Interviewer: The target is a response regulatory domain-containing protein from Bacteroidales, possibly just one domain of it: MPVKSNNISETNKICIADEEPLISELMQYNLEQAGYKVSVYHTTSEAMDSELTNFDLYIIDVMMENKEGFELARYLKQNLETLHTPLIFCSSRNNEDDVINGLDLGADDYILKPFAMKELVARVNSLMRRRRITLNKSIG

The starting design is an antibody Fv: VH: EVQLVESGGGLVQPGGSLRLSCAASGFDFDGSIIHWVRQAPGKGLEWVAATLAAAKKATYADSVKGRFTISADTSKNTAYLQMNSLRAEDTAVYYCARDEYDVGWFFAYWGQGTLVTVSS VL: DIQMTQSPSSLSASVGDRVTITCRASQSIGYSLAWYQQKPGKAPKLLIYSADSLLSGVPSRFSGSRSGTDFTLTISSLQPEDFATYYCQQFYSSPTFGQGTKVEIK

How does it sit?

Designer: Call the heavy chain HC and the light chain LC, each numbered sequentially. Residues without a chain label are the target's. HC CDR1 and CDR2 lie against a helix bearing Leu22, Glu25, Leu26 and Tyr29. HC CDR3 reaches from Glu20, Leu22 and Ile23 across to Lys113 through Met117, where it hydrogen-bonds to the backbone. LC meets the loop around Arg93. Every structure and outcome here is a model's prediction, untested by experiment.

Interviewer: What happens with HC Ala54→Asn + HC Val103→Lys?

Designer: This candidate is expected to be a much weaker binder, and it has no reliable pose. In the starting design, HC Ala54 rests on Tyr29, while HC Val103 contacts Ile23, Lys113 and Phe115 and forms a backbone hydrogen bond with Phe115. A lysine in that largely nonpolar spot, near another lysine, could be costly, but the asparagine may contribute too.

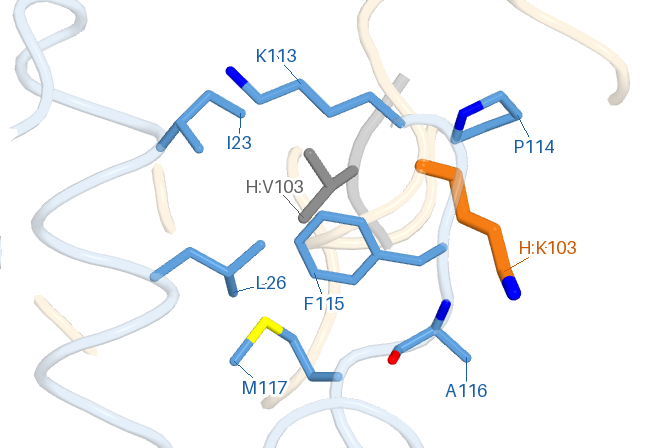
HC Val103→Lys laid onto the earlier pose, with the old side chain gray, the new one orange, and target residues including Ile23, Lys113 and Phe115 blue. Throughout, dashed lines are the polar contacts of just the one model drawn; some don't hold up in repeat predictions, and the text doesn't count them.

Interviewer: And HC Ile33→Tyr + HC Phe106→Gln?

Designer: Predicted binding is greatly reduced, again without a dependable placement. HC Ile33 normally lies against Leu22 and Leu26, and HC Phe106 against Pro114. Tyrosine may crowd the leucines, and glutamine offers the proline a polar partner in place of an aromatic face. Either could be responsible.

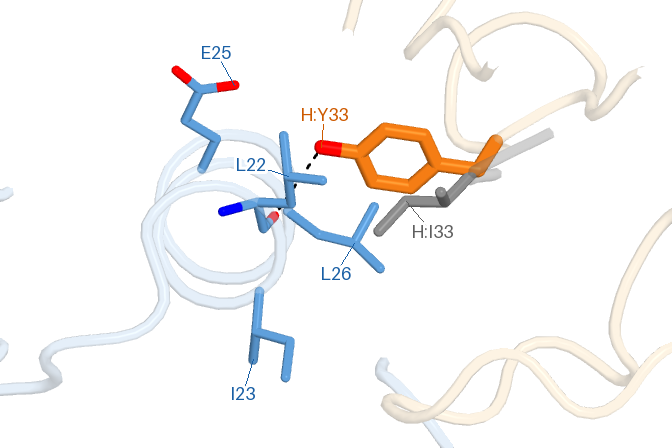
HC Ile33→Tyr with the target's Leu22, Ile23, Glu25 and Leu26.

Interviewer: How about HC Ala58→Thr + HC Tyr101→Leu?

Designer: Predicted binding is essentially unchanged, so the starting design remains the running best. HC position 58 only grazes Leu22 with either residue. HC Leu101 covers Pro114 and Phe115 as the tyrosine does, suggesting that a nonpolar side chain suffices. LC Phe91 gains contact with Pro114, while HC Trp105 loses Glu20.

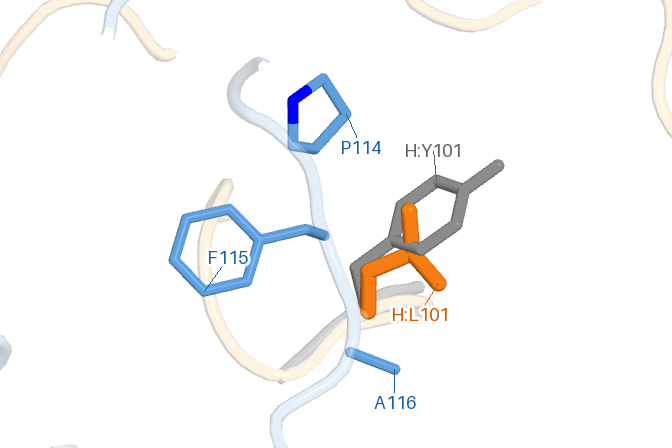
HC Tyr101→Leu beside the target's Pro114, Phe115 and Ala116.

Interviewer: What about HC Tyr101→Leu + LC Gly30→Tyr?

Designer: The pair is predicted to stabilize the complex, and both substitutions enter the running best. HC Leu101 again keeps Pro114 and Phe115. In LC CDR1, Gly30 only skims Arg93 and Asn94, whereas the tyrosine reaches Met63, Asn94 and Asn95 and hydrogen-bonds to Lys67. That added surface plausibly outweighs losing HC Trp105's contact with Glu20 and LC Tyr31's backbone bond to Arg93, although neither substitution is assessed alone.

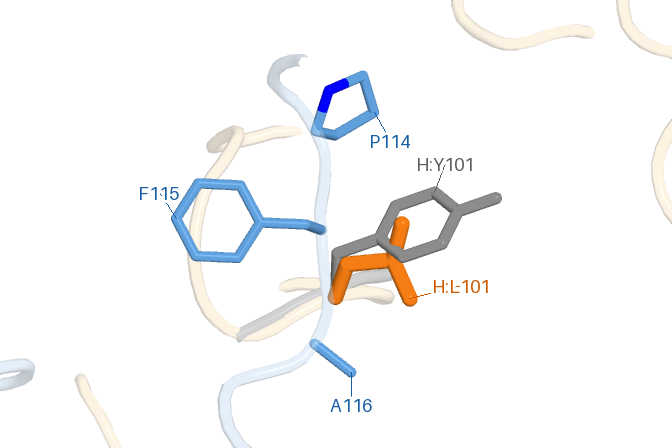
HC Tyr101→Leu with Pro114, Phe115 and Ala116 of the target.

Interviewer: From there, what does HC Trp105→Tyr do?

Designer: It is expected to give a weaker binder. Tryptophan spans Leu22 and Ile23, but the smaller ring holds only Leu22. HC Thr59 picks up Leu22, yet HC Asp102 loses Met117, hydrogen bond included, and HC Val103 loses Lys113. The broad indole may help seat the whole loop.

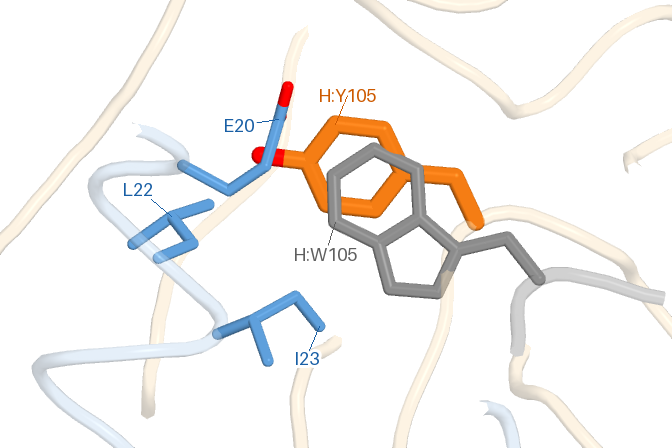
HC Trp105→Tyr near the target's Glu20, Leu22 and Ile23.

Interviewer: And LC Tyr31→Ser?

Designer: Predicted binding stays about level, and the running best keeps its tyrosine. That ring lies against Arg93, while serine instead touches and hydrogen-bonds to Asn94. The salt bridge from LC Asp52 to Arg93 also disappears. The new bond may compensate, or these Arg93 contacts may count for little.

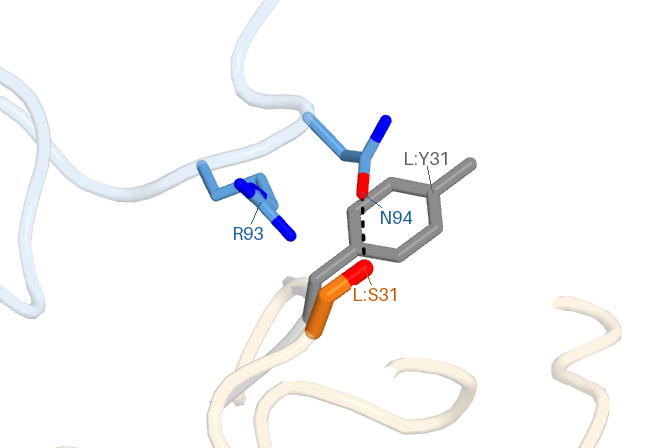
LC Tyr31→Ser beside the target's Arg93 and Asn94.

Interviewer: What comes of HC Phe106→Ala?

Designer: It is predicted to destabilize the complex severely, leaving no trustworthy pose. Alanine removes the ring that meets Pro114. This single substitution shows that the phenylalanine matters in the model, probably because aromatic faces pair well with proline, and perhaps because it braces HC CDR3. It also makes the earlier glutamine here a likelier suspect.

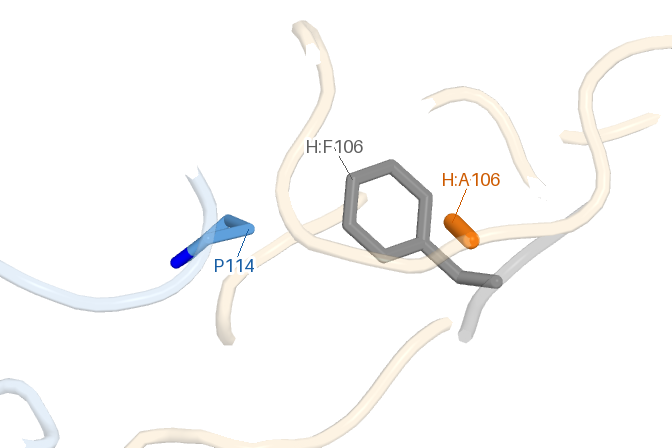
HC Phe106→Ala laid onto the earlier pose, with the target's Pro114.

Interviewer: How does HC Leu101→Tyr + HC Val103→Leu fare?

Designer: A much weaker binder is expected. The restored tyrosine still covers Pro114 and Phe115. HC Leu103 keeps Ile23 and Phe115 and adds Met117, but loses Lys113 and the backbone bond to Phe115. HC Asp102 also loses Ala116 and its bond to Met117. Since tyrosine is tolerated in the starting design, I suspect the longer leucine pushes the backbones apart.

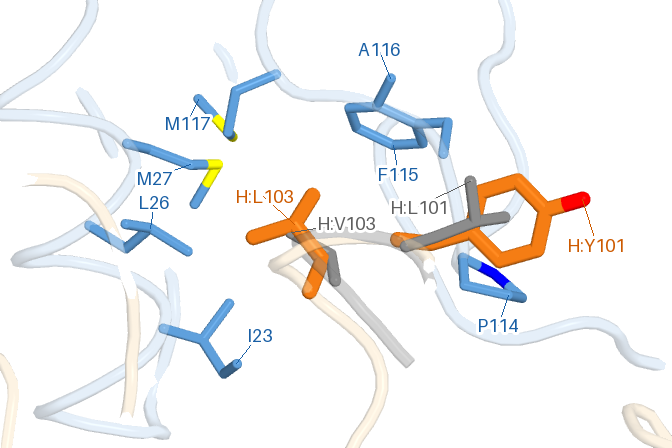
HC Leu101→Tyr + HC Val103→Leu among target residues including Ile23, Pro114, Phe115 and Met117.

Interviewer: What about LC Tyr92→Phe, in CDR3?

Designer: Predicted binding hardly moves, and the substitution is not kept. Tyrosine just brushes Met63 and Ser92, and phenylalanine brushes only Ser92. The hydroxyl seems dispensable at this edge of the interface.

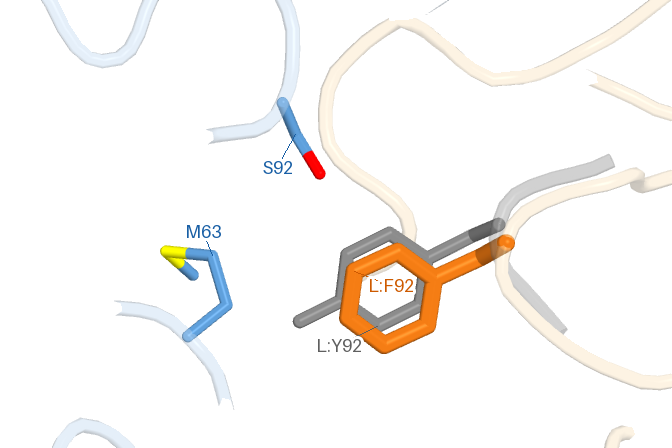
LC Tyr92→Phe near the target's Met63 and Ser92.

Interviewer: And LC Tyr49→Lys, in the framework?

Designer: Predicted binding is sharply reduced. Neither residue touches the target consistently, so direct contacts don't explain it. However, HC Asp102 loses Ala116 and Met117, along with its hydrogen bond. The tyrosine may support HC CDR3 from behind in a way that a flexible, charged lysine cannot.

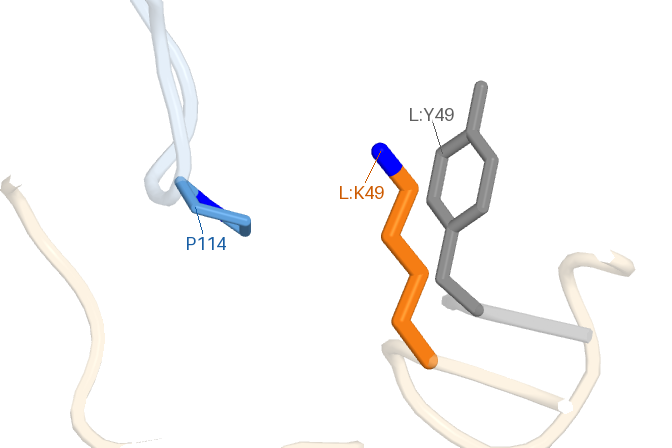
LC Tyr49→Lys shown with the target's Pro114.

Interviewer: What does LC Ser32→Lys do?

Designer: It is predicted to be strongly destabilizing, and the model cannot place the antibody with confidence. The serine makes only glancing contact with Ser92. Lysine might lack room there, or be repelled by positive target residues such as Arg93, but without a pose that remains a guess.

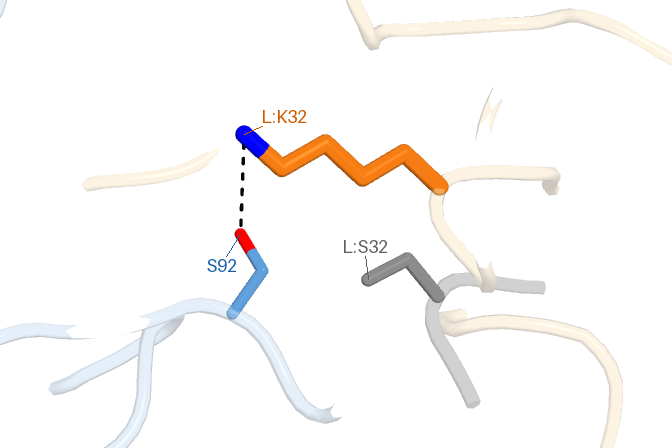
LC Ser32→Lys next to the target's Ser92.

Interviewer: How about HC Asp30→Pro + HC Trp105→His?

Designer: This is expected to be a weaker binder. HC position 30 scarcely meets Tyr29 either way. Histidine keeps Ile23 and hydrogen-bonds to Glu20, but gives up Leu22. HC Thr59 gains Leu22 and HC Val103 gains Met117, apparently without making up the difference. A smaller ring again covers less nonpolar surface, though proline could also affect its own loop.

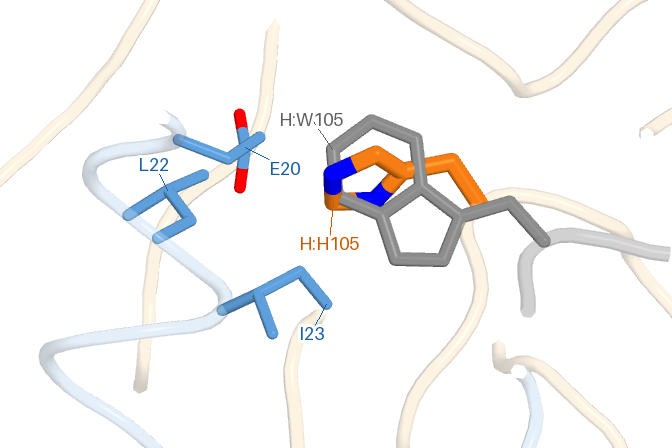
HC Trp105→His with the target's Glu20, Leu22 and Ile23.

Interviewer: And HC Trp105→Tyr + LC Asp52→Ser?

Designer: Predicted binding is reduced. This time HC Tyr105 holds Ile23 and misses Leu22, which HC Thr59 picks up. LC Ser52 cannot form the salt bridge to Arg93, while LC Tyr30 leaves Met63 to contact and hydrogen-bond with Arg93. Because the tyrosine substitution is unfavorable by itself, the salt bridge's worth stays unclear.

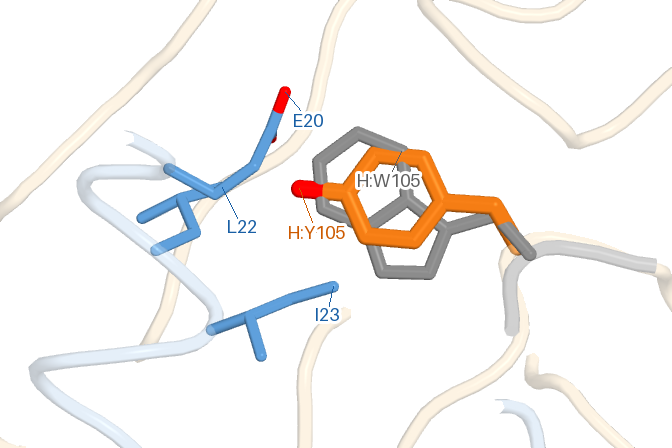
HC Trp105→Tyr alongside the target's Glu20, Leu22 and Ile23.

Interviewer: What happens with LC Tyr30→Leu + LC Ser32→Arg?

Designer: The complex is predicted to be heavily destabilized, and no convincing pose emerges. Leucine lacks the hydroxyl that can bond to Lys67 and the ring that spreads over Met63, Asn94 and Asn95. Arginine puts another long, positive side chain near Ser92. The earlier lysine result suggests this could be enough, but the two effects cannot be separated.

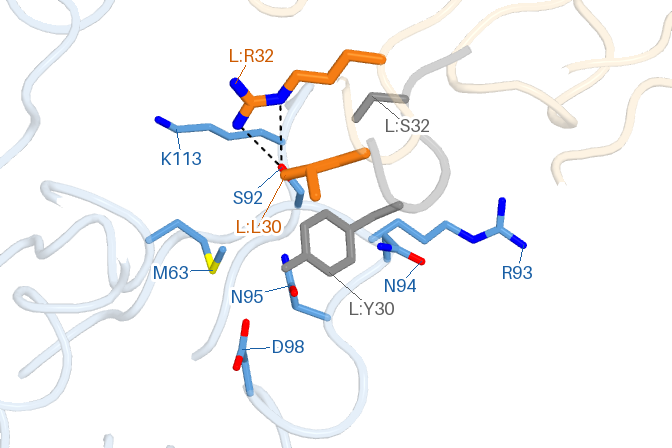
LC Tyr30→Leu + LC Ser32→Arg with target residues including Met63, Ser92, Arg93 and Asn94.

Interviewer: What about LC Tyr30→Gly + LC Phe91→Tyr?

Designer: The expectation is a weaker binder. Glycine retains none of the tyrosine's contacts with Met63, Lys67, Asn94 or Asn95. Meanwhile, LC Phe91 sits against Pro114, but its replacement hardly reaches it. The result fits a useful role for LC Tyr30, although both losses may count.

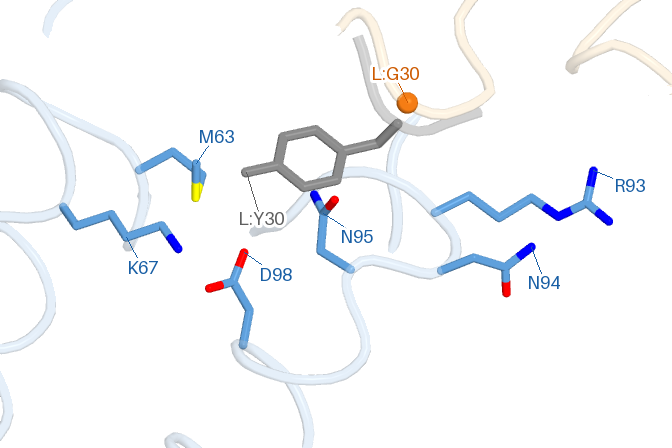
LC Tyr30→Gly with target residues including Met63, Lys67, Asn94 and Asn95.

Interviewer: And HC Ala55→Thr, in CDR2?

Designer: Predicted binding is improved, and this becomes the running best. Alanine simply rests against Glu25. Threonine keeps that contact, adds a hydrogen bond to it and reaches Tyr29, while HC Lys57 gains Leu22. A small side chain with both a hydroxyl and a methyl seems well suited to a carboxylate beside an aromatic ring.

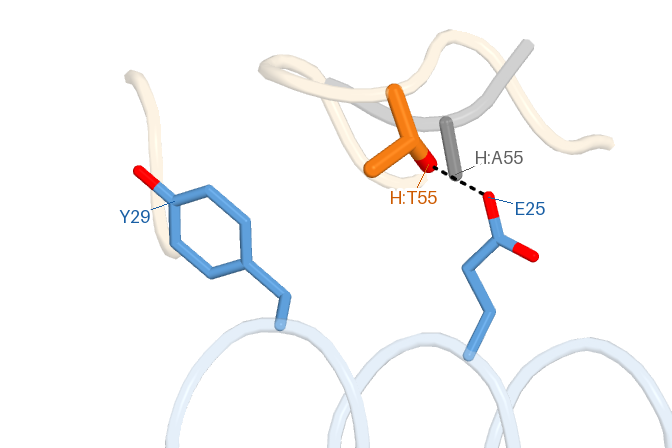
HC Ala55→Thr beside the target's Glu25 and Tyr29.

Interviewer: Which design comes out best overall?

Designer: The one carrying HC Ala55→Thr + HC Tyr101→Leu + LC Gly30→Tyr: VH: EVQLVESGGGLVQPGGSLRLSCAASGFDFDGSIIHWVRQAPGKGLEWVAATLAATKKATYADSVKGRFTISADTSKNTAYLQMNSLRAEDTAVYYCARDELDVGWFFAYWGQGTLVTVSS VL: DIQMTQSPSSLSASVGDRVTITCRASQSIYYSLAWYQQKPGKAPKLLIYSADSLLSGVPSRFSGSRSGTDFTLTISSLQPEDFATYYCQQFYSSPTFGQGTKVEIK

It is expected to be a much stronger binder than the starting design, and its interface is modelled with confidence. Here LC Tyr30 lies against Met63 and Ser92, so its earlier bond to Lys67 is not a fixed feature. LC Ser50 also makes a backbone hydrogen bond with Arg93.

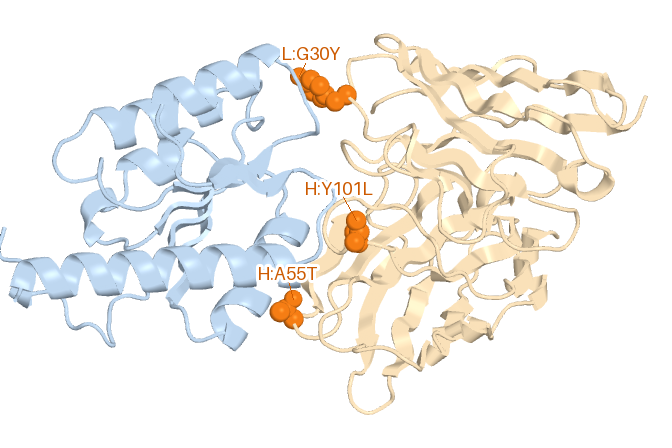
The whole final complex, with the target pale blue, the binder pale orange and side chains that differ from the start as orange spheres.

Interviewer: So what does this target want from a binder?

Designer: The predictions favor nonpolar cover for Leu22, Ile23 and Leu26, supplied by HC Ile33, HC Leu52 and the broad ring of HC Trp105. Around Pro114, they favor phenylalanine at HC 106, probably also at LC 91, and leucine or tyrosine at HC 101. Compact HC Val103 and its neighbor HC Asp102 appear to preserve the backbone bonds to Phe115 and Met117. At the edges, the model prefers threonine at HC 55 for Glu25 and Tyr29, and probably tyrosine at LC 30 for the surface near Met63. LC 31 and LC 92 allow some variation.

The predictions argue against smaller rings at HC 105, removing the ring at HC 106, and lysine in place of LC Tyr49. They also disfavor long, positive side chains at LC 32 and, on the evidence of paired substitutions only, anything longer than valine at HC 103.